# A nanobody interface with an Entotheonella protein

The target is a Rho termination factor N-terminal domain-containing protein from Entotheonella.

Target sequence: MDLSELQRLTVVKLREEALKHQSITGVNGMNKEQLIEALAPVFGIDLEAETRAIKERLAESKGVLKKEIAKLKGERNAALEDHDQDGFDQARKEIKRRKRRLRHMLKAGTV

Starting nanobody, numbered sequentially: QVQLQESGGGLVQAGESLRLSCAASGGTDSLQRMGWFRQAPGKEREFVASILVHLGETYAMDFVKGRFTISRDNSKNTLYLQMNSLKPEDTAVYYCAAVKKLSLFLSESTADYWGQGTQVTVSS

This is the structural model for those sequences.
């Protein structure tokens, strides 16, 4: 059983599974998060590794966003040199939107 | 501060579809995960589905898999739940929830913000 399968179980099913294991105490007082945390080692699931994987995918997404911003800055500069006001304004708007998203990911992505 | 407002609930016949919306406003920059819960009469509120805001990765309980689809429009800060093939047992108040901290789960204990709920009633 992997983490995805555990997360799809109801609290009732998680409690039934946890009660099979003497190493897990206080099962009836646990919420879903606590039950999954207790069951993870039983099934060889490394929750820290799963969290790290999400952070790594988020970091990759941030990197892609930074590259998009750099490309848009080039487009903005080219539009300025060509006296293309519409292209300049559009590129500026696109840069602003991506910078805002990048700030949100940096602010919210830290633990 | 973040405010969540659900809409799109109503009365429908079994087998029909509904689409719920959750408009998020105020301080939404910090949200990492959003999702849906539901509470049937006399029961505890239960998790239905969630989405990682920035990655778009989705997650749904088995009891709704294949029938409900969670999605989000980042430009409108709006979360959706498309509910197909509705059954009387889907009758509940549906709540939107959101979390600021990056976590593996969205749960009652981890949610930072809740909407007021929207009633979905499915008649046989």
């Amino acid at each position: 059983m992997d983490l995805s399968e555990l997360q799809r179980l109801t609290v009732v099913k998680l409690r039934e599974e946890a009660l099979k294991h003497q190493s897990i105490t206080g099962v009836n007082g646990m919420n879903k998060e606590q039950l999954i945390e207790a069951l993870a080692p039983v099934f060889g699931i490394d929750l820290e590794a799963e969290t790290r994987a999400i952070k790594e995918r988020l970091a990759e997404s941030k990197g892609v966003l930074k590259k998009e911003i750099a490309k848009l800055k080039g487009e903005r500069n080219a539009a300025l040199e060509d006296h293309d006001q519409d292209g300049f304004d559009q590129a500026r708007k696109e840069i602003k939107r991506r910078k805002r998203r990048l700030r949100h990911m940096l602010k919210a992505g830290t633990v | 501060q973040v405010q969540l407002q659900e809409s799109g609930g109503g009365l429908v016949q079994a087998g029909e579809s509904l689409r719920l919306s959750c408009a998020a406003s105020g301080g939404t920059d910090s949200l990492q995960r959003m999702g849906w819960f539901r509470q049937a009469p006399g029961k505890e509120r239960e998790f239905v589905a969630s989405i990682l805001v920035h990655l778009g990765e989705t997650y749904a309980m088995d009891f709704v898999k294949g029938r409900f689809t969670i999605s989000r429009d980042n430009s409108k800060n709006t979360l959706y739940l498309q509910m197909n093939s509705l059954k009387p047992e889907d009758t509940a108040v549906y709540y939107c929830a959101a979390v600021k901290k990056l976590s593996l789960f969205l749960s009652e204990s981890t949610a930072d913000y809740w909407g007021q709920g929207t009633q979905v009633t499915v008649s046989s």

All structures and binding outcomes here are predictions, with no affinity measurements behind them.

## CDR3 around binder positions 104 and 105

The first mutant changes binder Leu104 to Phe and Ser109 to Arg, and comes out behind in the prediction. Leu104 lies against target Leu3, Leu47, Glu50 and Thr51; the bulkier ring keeps only the leucines and the backbone hydrogen bond to target Gln7. Arg109 merely grazes target Glu33, which serine hydrogen-bonds.

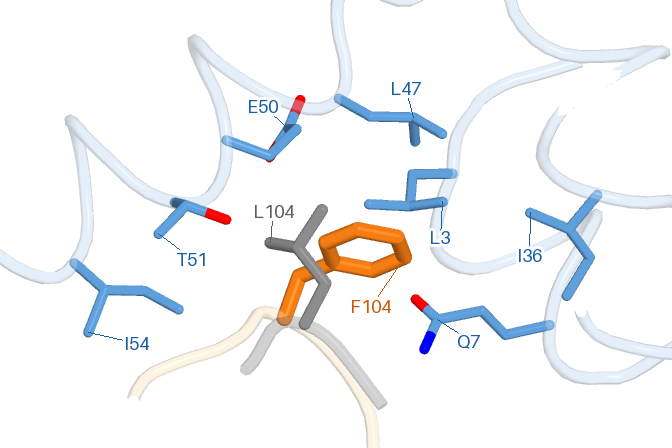
Binder Leu104 to Phe near target Leu3, Leu47 and Thr51, with the old side chain gray, the new orange and target residues blue. Dashes in these pictures mark polar contacts in a single prediction; a bond that most other predictions lack is treated as absent in the text.

With Glu57 to Asp and Leu104 to Ser, computed binding falls sharply. No reliable pose emerges. Serine probably leaves the leucine's largely hydrophobic patch uncovered, although the salt bridge to target Arg57 is also at stake.

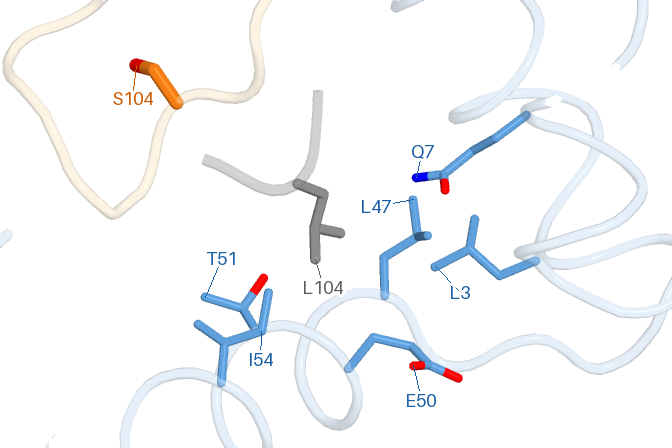
Leu104 to Ser, overlaid on the earlier pose, near target Leu3, Leu47 and Thr51.

Leu31 to Tyr with Leu104 to Met comes out far behind in the prediction. The complex is too uncertain to interpret. Binder Leu31 has no steady contact to lose and methionine preserves the hydrophobic character of 104, so the contacts offer no explanation.

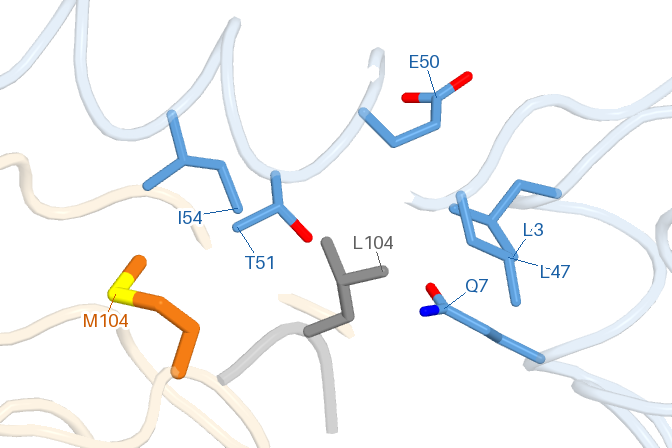
Leu104 to Met on the earlier pose, beside target Leu3, Leu47 and Ile54.

Combining Asp29 to Ser, Ser30 to Ile and Phe105 to Leu sends computed binding steeply down. Without a dependable pose, I can only point to the contacts at risk: Asp29's hydrogen bond to target His104, and Phe105's packing against target Gln7, Glu33 and Ile36.

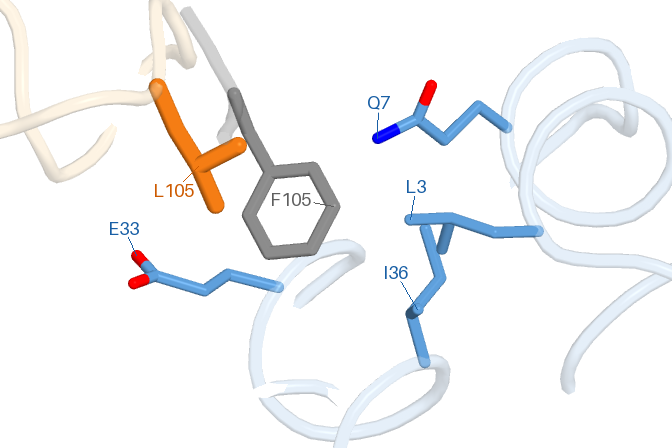
Phe105 to Leu, superimposed on the earlier pose, with target Gln7, Glu33 and Ile36.

Ser30 to Ile paired with Leu104 to Tyr lands far behind in the prediction. Placement is again uncertain. Binder Ser30 only brushes target Ala108, while an aromatic ring may fit poorly at 104. The starting design remains the running best.

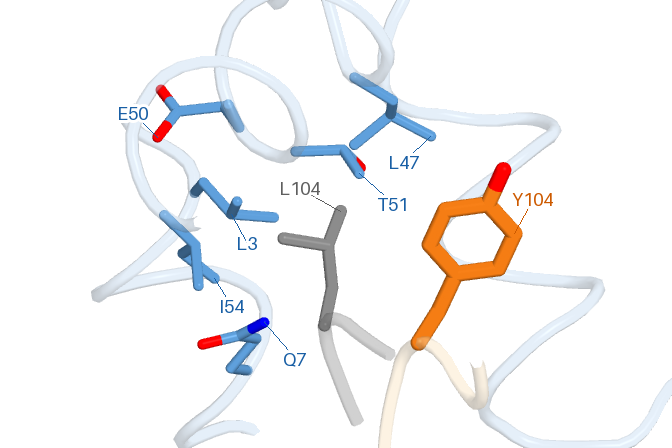
Leu104 to Tyr on the earlier pose, near target Leu47, Glu50 and Thr51.

## CDR2 and CDR3 along the target helices

Glu57 to Asp, Tyr59 to Arg and Ser107 to Tyr together raise computed binding, giving a new running best. The shorter Asp57 retains the salt bridge to target Arg57, and Arg59 adds a hydrogen bond to the existing packing against target Gln7. Where Ser107 hardly reaches target Glu33, tyrosine lies across target Lys32, Glu33 and Ile36. These gains plausibly outweigh the loss of Leu104's backbone hydrogen bond.

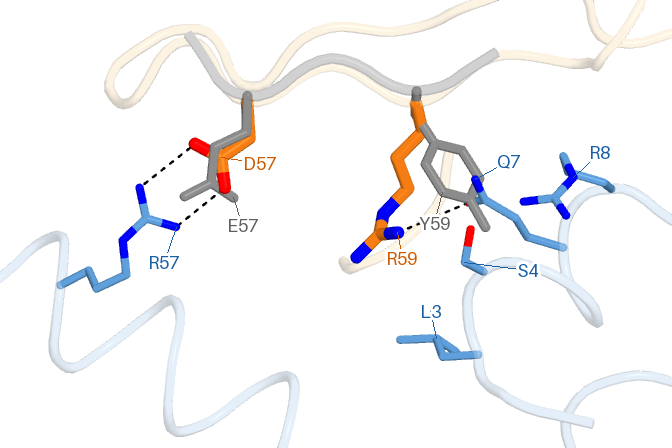
Tyr59 to Arg and Glu57 to Asp, with target Gln7 and Arg57.

Computed binding drops heavily with Arg59 to Pro and Tyr107 to Arg. Proline cannot donate arginine's hydrogen bond and makes no steady contact, while Arg107 retains only target Glu33. The nanobody shifts, breaking the salt bridge to target Arg57.

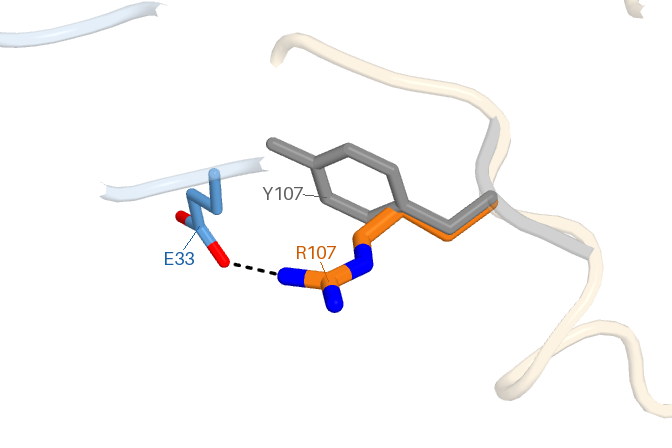
Tyr107 to Arg beside target Glu33, with the old binder overlaid on the new pose.

The mutant carrying His54 to Leu and Leu102 to Ile comes out ahead in the prediction and becomes the running best. Neither position changes partners. Binder Leu54 still meets target Leu58, His104 and Met105, with a backbone hydrogen bond to target Arg101, and Ile102 still meets target Ile54, Lys55 and Leu58. Leucine may suit its mostly nonpolar surroundings better than histidine, but the contacts don't settle why the pair helps.

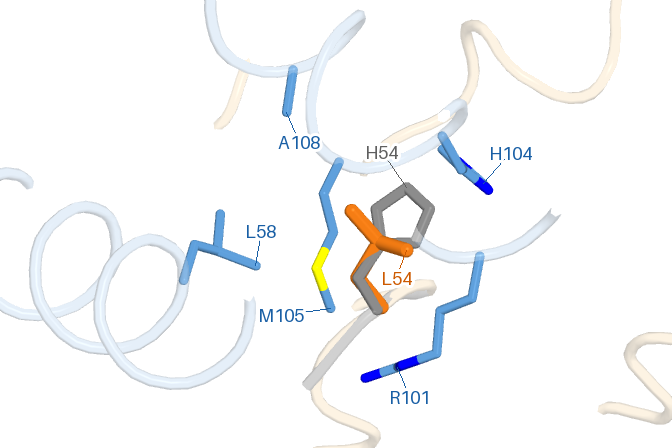
His54 to Leu among target Leu58, Arg101, His104 and Met105.

Leu104 to Met with Phe105 to Met lifts computed binding, and both substitutions are carried forward. Binder Met104 gives up target Leu47 and Ile54, but reaches Leu3 and hydrogen-bonds to Thr51 through its backbone. Binder Met105 trades target Ile36 for Leu47, suggesting that two flexible chains can share this patch. Framework Glu44 also gains a salt bridge to target Lys32. Met104 fared badly alongside Tyr31, so its context evidently matters.

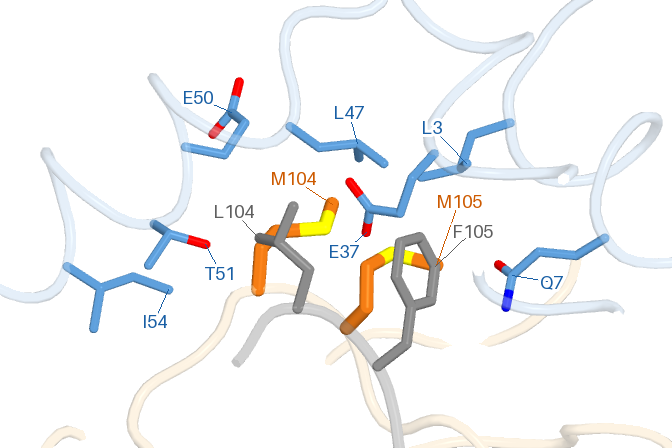
Leu104 to Met and Phe105 to Met, with target Leu3, Gln7, Leu47 and Thr51.

## Around target Glu33, Glu37 and Arg57

Arg59 to Lys with Tyr107 to Val falls behind in the prediction. Lysine keeps the charge but loses both the packing on target Leu3 and the hydrogen bond to Gln7, suggesting that charge alone is insufficient. Tyr107 by now spans target Glu33, Ile36 and Glu37 and hydrogen-bonds to the last; the short valine reaches only Glu33.

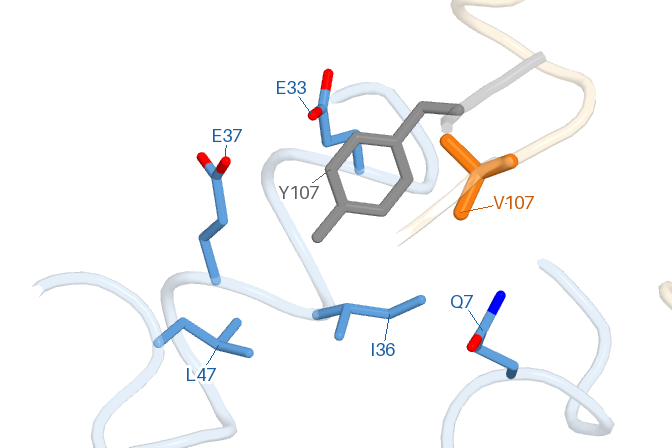
Tyr107 to Val near target Glu33, Ile36 and Glu37.

Asp57 to Tyr, Lys100 to Met and Ser109 to Lys bring a large fall in computed binding. No trustworthy pose results. The substitutions remove the acid facing target Arg57, alter the side chain resting on target Val111 and replace the hydroxyl bonded to target Glu33; any could contribute.

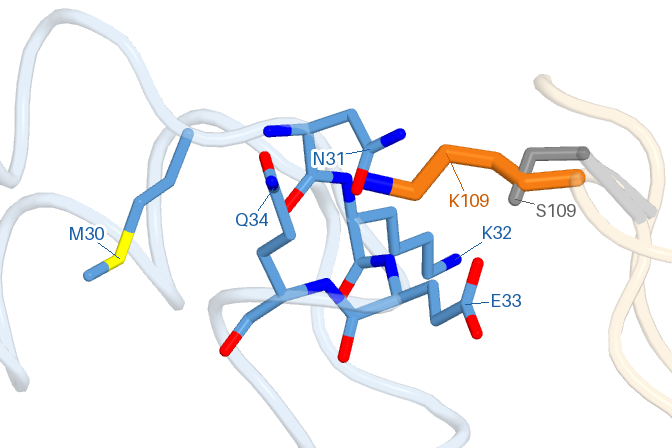
Ser109 to Lys, overlaid on the earlier pose, near target Asn31, Lys32 and Glu33.

Ile102 to Phe, Met104 to Val and Tyr107 to Arg leave the next mutant far behind in the prediction. Phe102 gains target Thr51 but loses Leu58 and Ala108, and Val104 loses target Leu3 and the backbone hydrogen bond. Arg107 forms a salt bridge with target Glu37 yet abandons Ile36. The added charge pairing apparently cannot compensate for the lost packing.

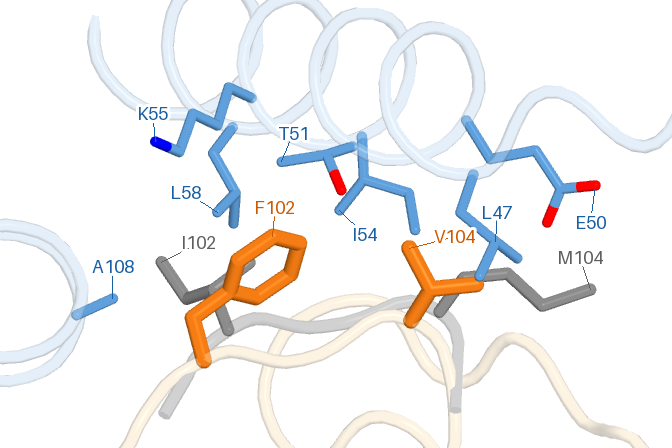
Ile102 to Phe and Met104 to Val, with target Thr51, Ile54 and Leu58.

Computed binding goes down sharply for Leu52 to Arg with Asp57 to Asn. The pose is unreliable, but the chemistry suggests why: a positive charge replaces the leucine against target Ile54, near basic residues, while asparagine cannot form the salt bridge to target Arg57.

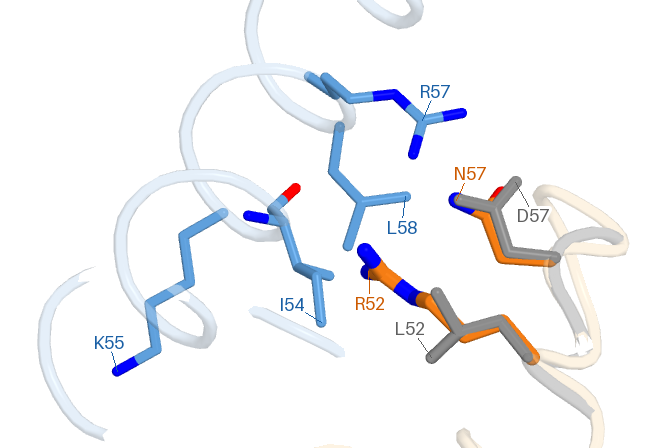
Leu52 to Arg and Asp57 to Asn on the earlier pose, beside target Ile54 and Arg57.

Ser30 to Asp with Tyr107 to Phe comes out behind in the prediction. Phenylalanine keeps all three packing partners but lacks the hydroxyl that bonds to target Glu37. Since binder position 30 only grazes target His104 either way, the missing hydroxyl is the likelier cause, though it is not tested alone.

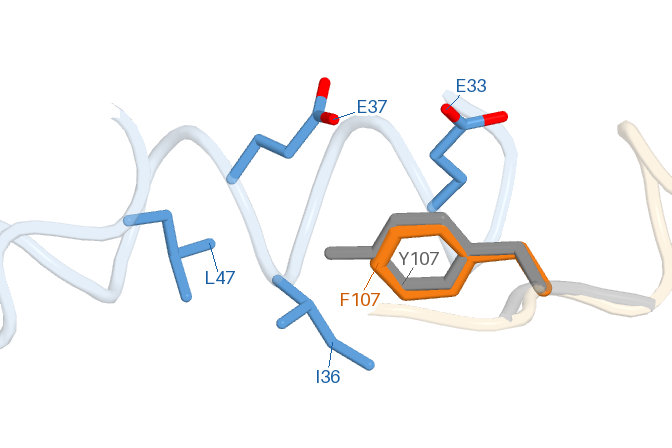
Tyr107 to Phe against target Glu33, Ile36 and Glu37.

## CDR1 and CDR2 around target His104

Leu31 to Gln and Leu54 to Gln lower computed binding. Gln31 loses the backbone hydrogen bond that Leu31 now makes to target His104. Gln54 hydrogen-bonds to that histidine instead of packing against it, and loses its backbone bond to target Arg101. Binder Asp29's salt bridge to target Lys107 also goes. A polar group seems a poor exchange for leucine here.

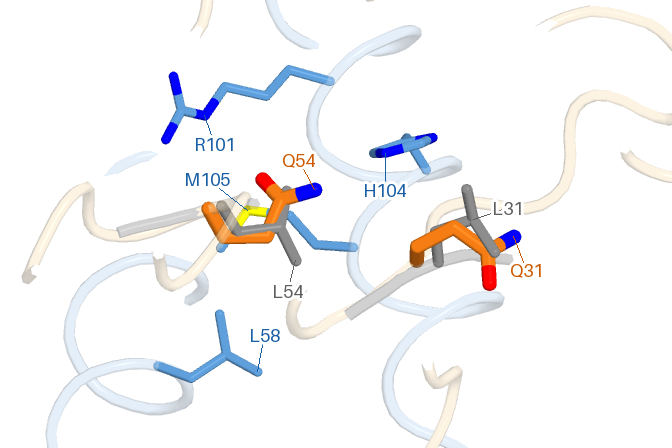
Leu54 to Gln and Leu31 to Gln, with target Leu58, His104 and Met105.

With Leu54 to Val, Asp57 to Asn and Tyr107 to Arg, the mutant finishes far behind in the prediction. It has no credible pose. Valine may be too short to bridge target Leu58 and Met105, while the other substitutions remove the acid facing target Arg57 and the ring covering target Ile36.

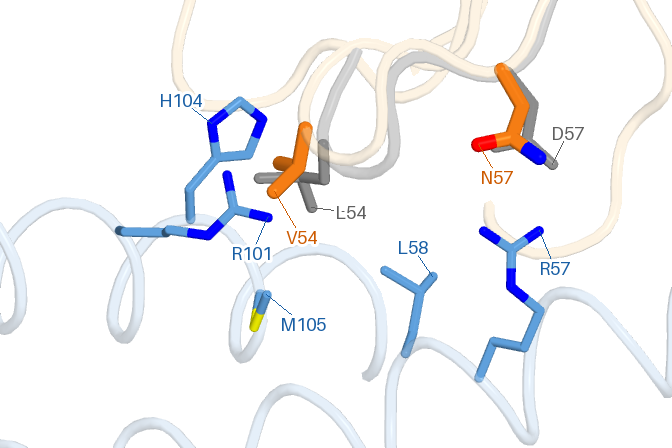
Leu54 to Val and Asp57 to Asn on the earlier pose, near target Arg57, Leu58 and Met105.

## The interface as a whole

The best design overall is the mutant that introduced the methionine pair. It carries binder Leu54, Asp57, Arg59, Ile102, Met104, Met105 and Tyr107, has a confidently modelled interface, and comes out far ahead of the start in the prediction.

Final sequence: QVQLQESGGGLVQAGESLRLSCAASGGTDSLQRMGWFRQAPGKEREFVASILVLLGDTRAMDFVKGRFTISRDNSKNTLYLQMNSLKPEDTAVYYCAAVKKISMMLYESTADYWGQGTQVTVSS

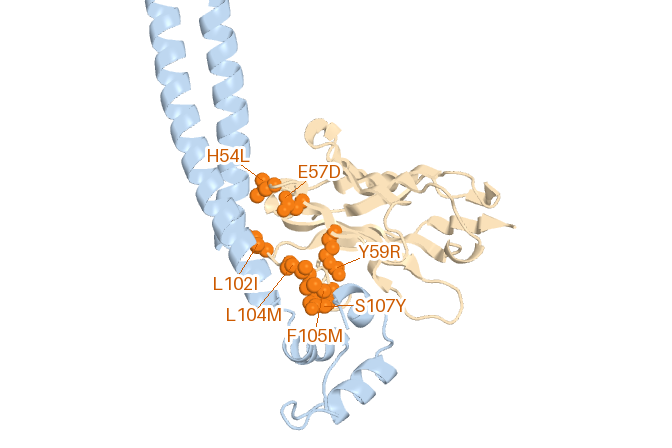
The final complex, with the target pale blue, the binder pale orange and side chains differing from the start as orange spheres.

Because substitutions always came in groups, individual preferences are inferences. The predictions favor nonaromatic hydrophobic side chains against the helices: leucine at binder 52 and 54 and isoleucine at 102, covering target Ile54, Leu58 and Met105, plus paired methionines at binder 104 and 105 around target Leu3 and Leu47.

They also favor specific polar partners: an acid at binder 57 for target Arg57, arginine at 59 for target Gln7, and serine at 109 for target Glu33. Tyrosine at 107 offers both a ring for target Ile36 and a hydroxyl for Glu37.

On the binder, the predictions argue against removing the charge at 57, placing aromatics at 102 or 104, shortening 54 or 104, and putting basic residues at 52, 107 or 109, even where a target acid lies close by.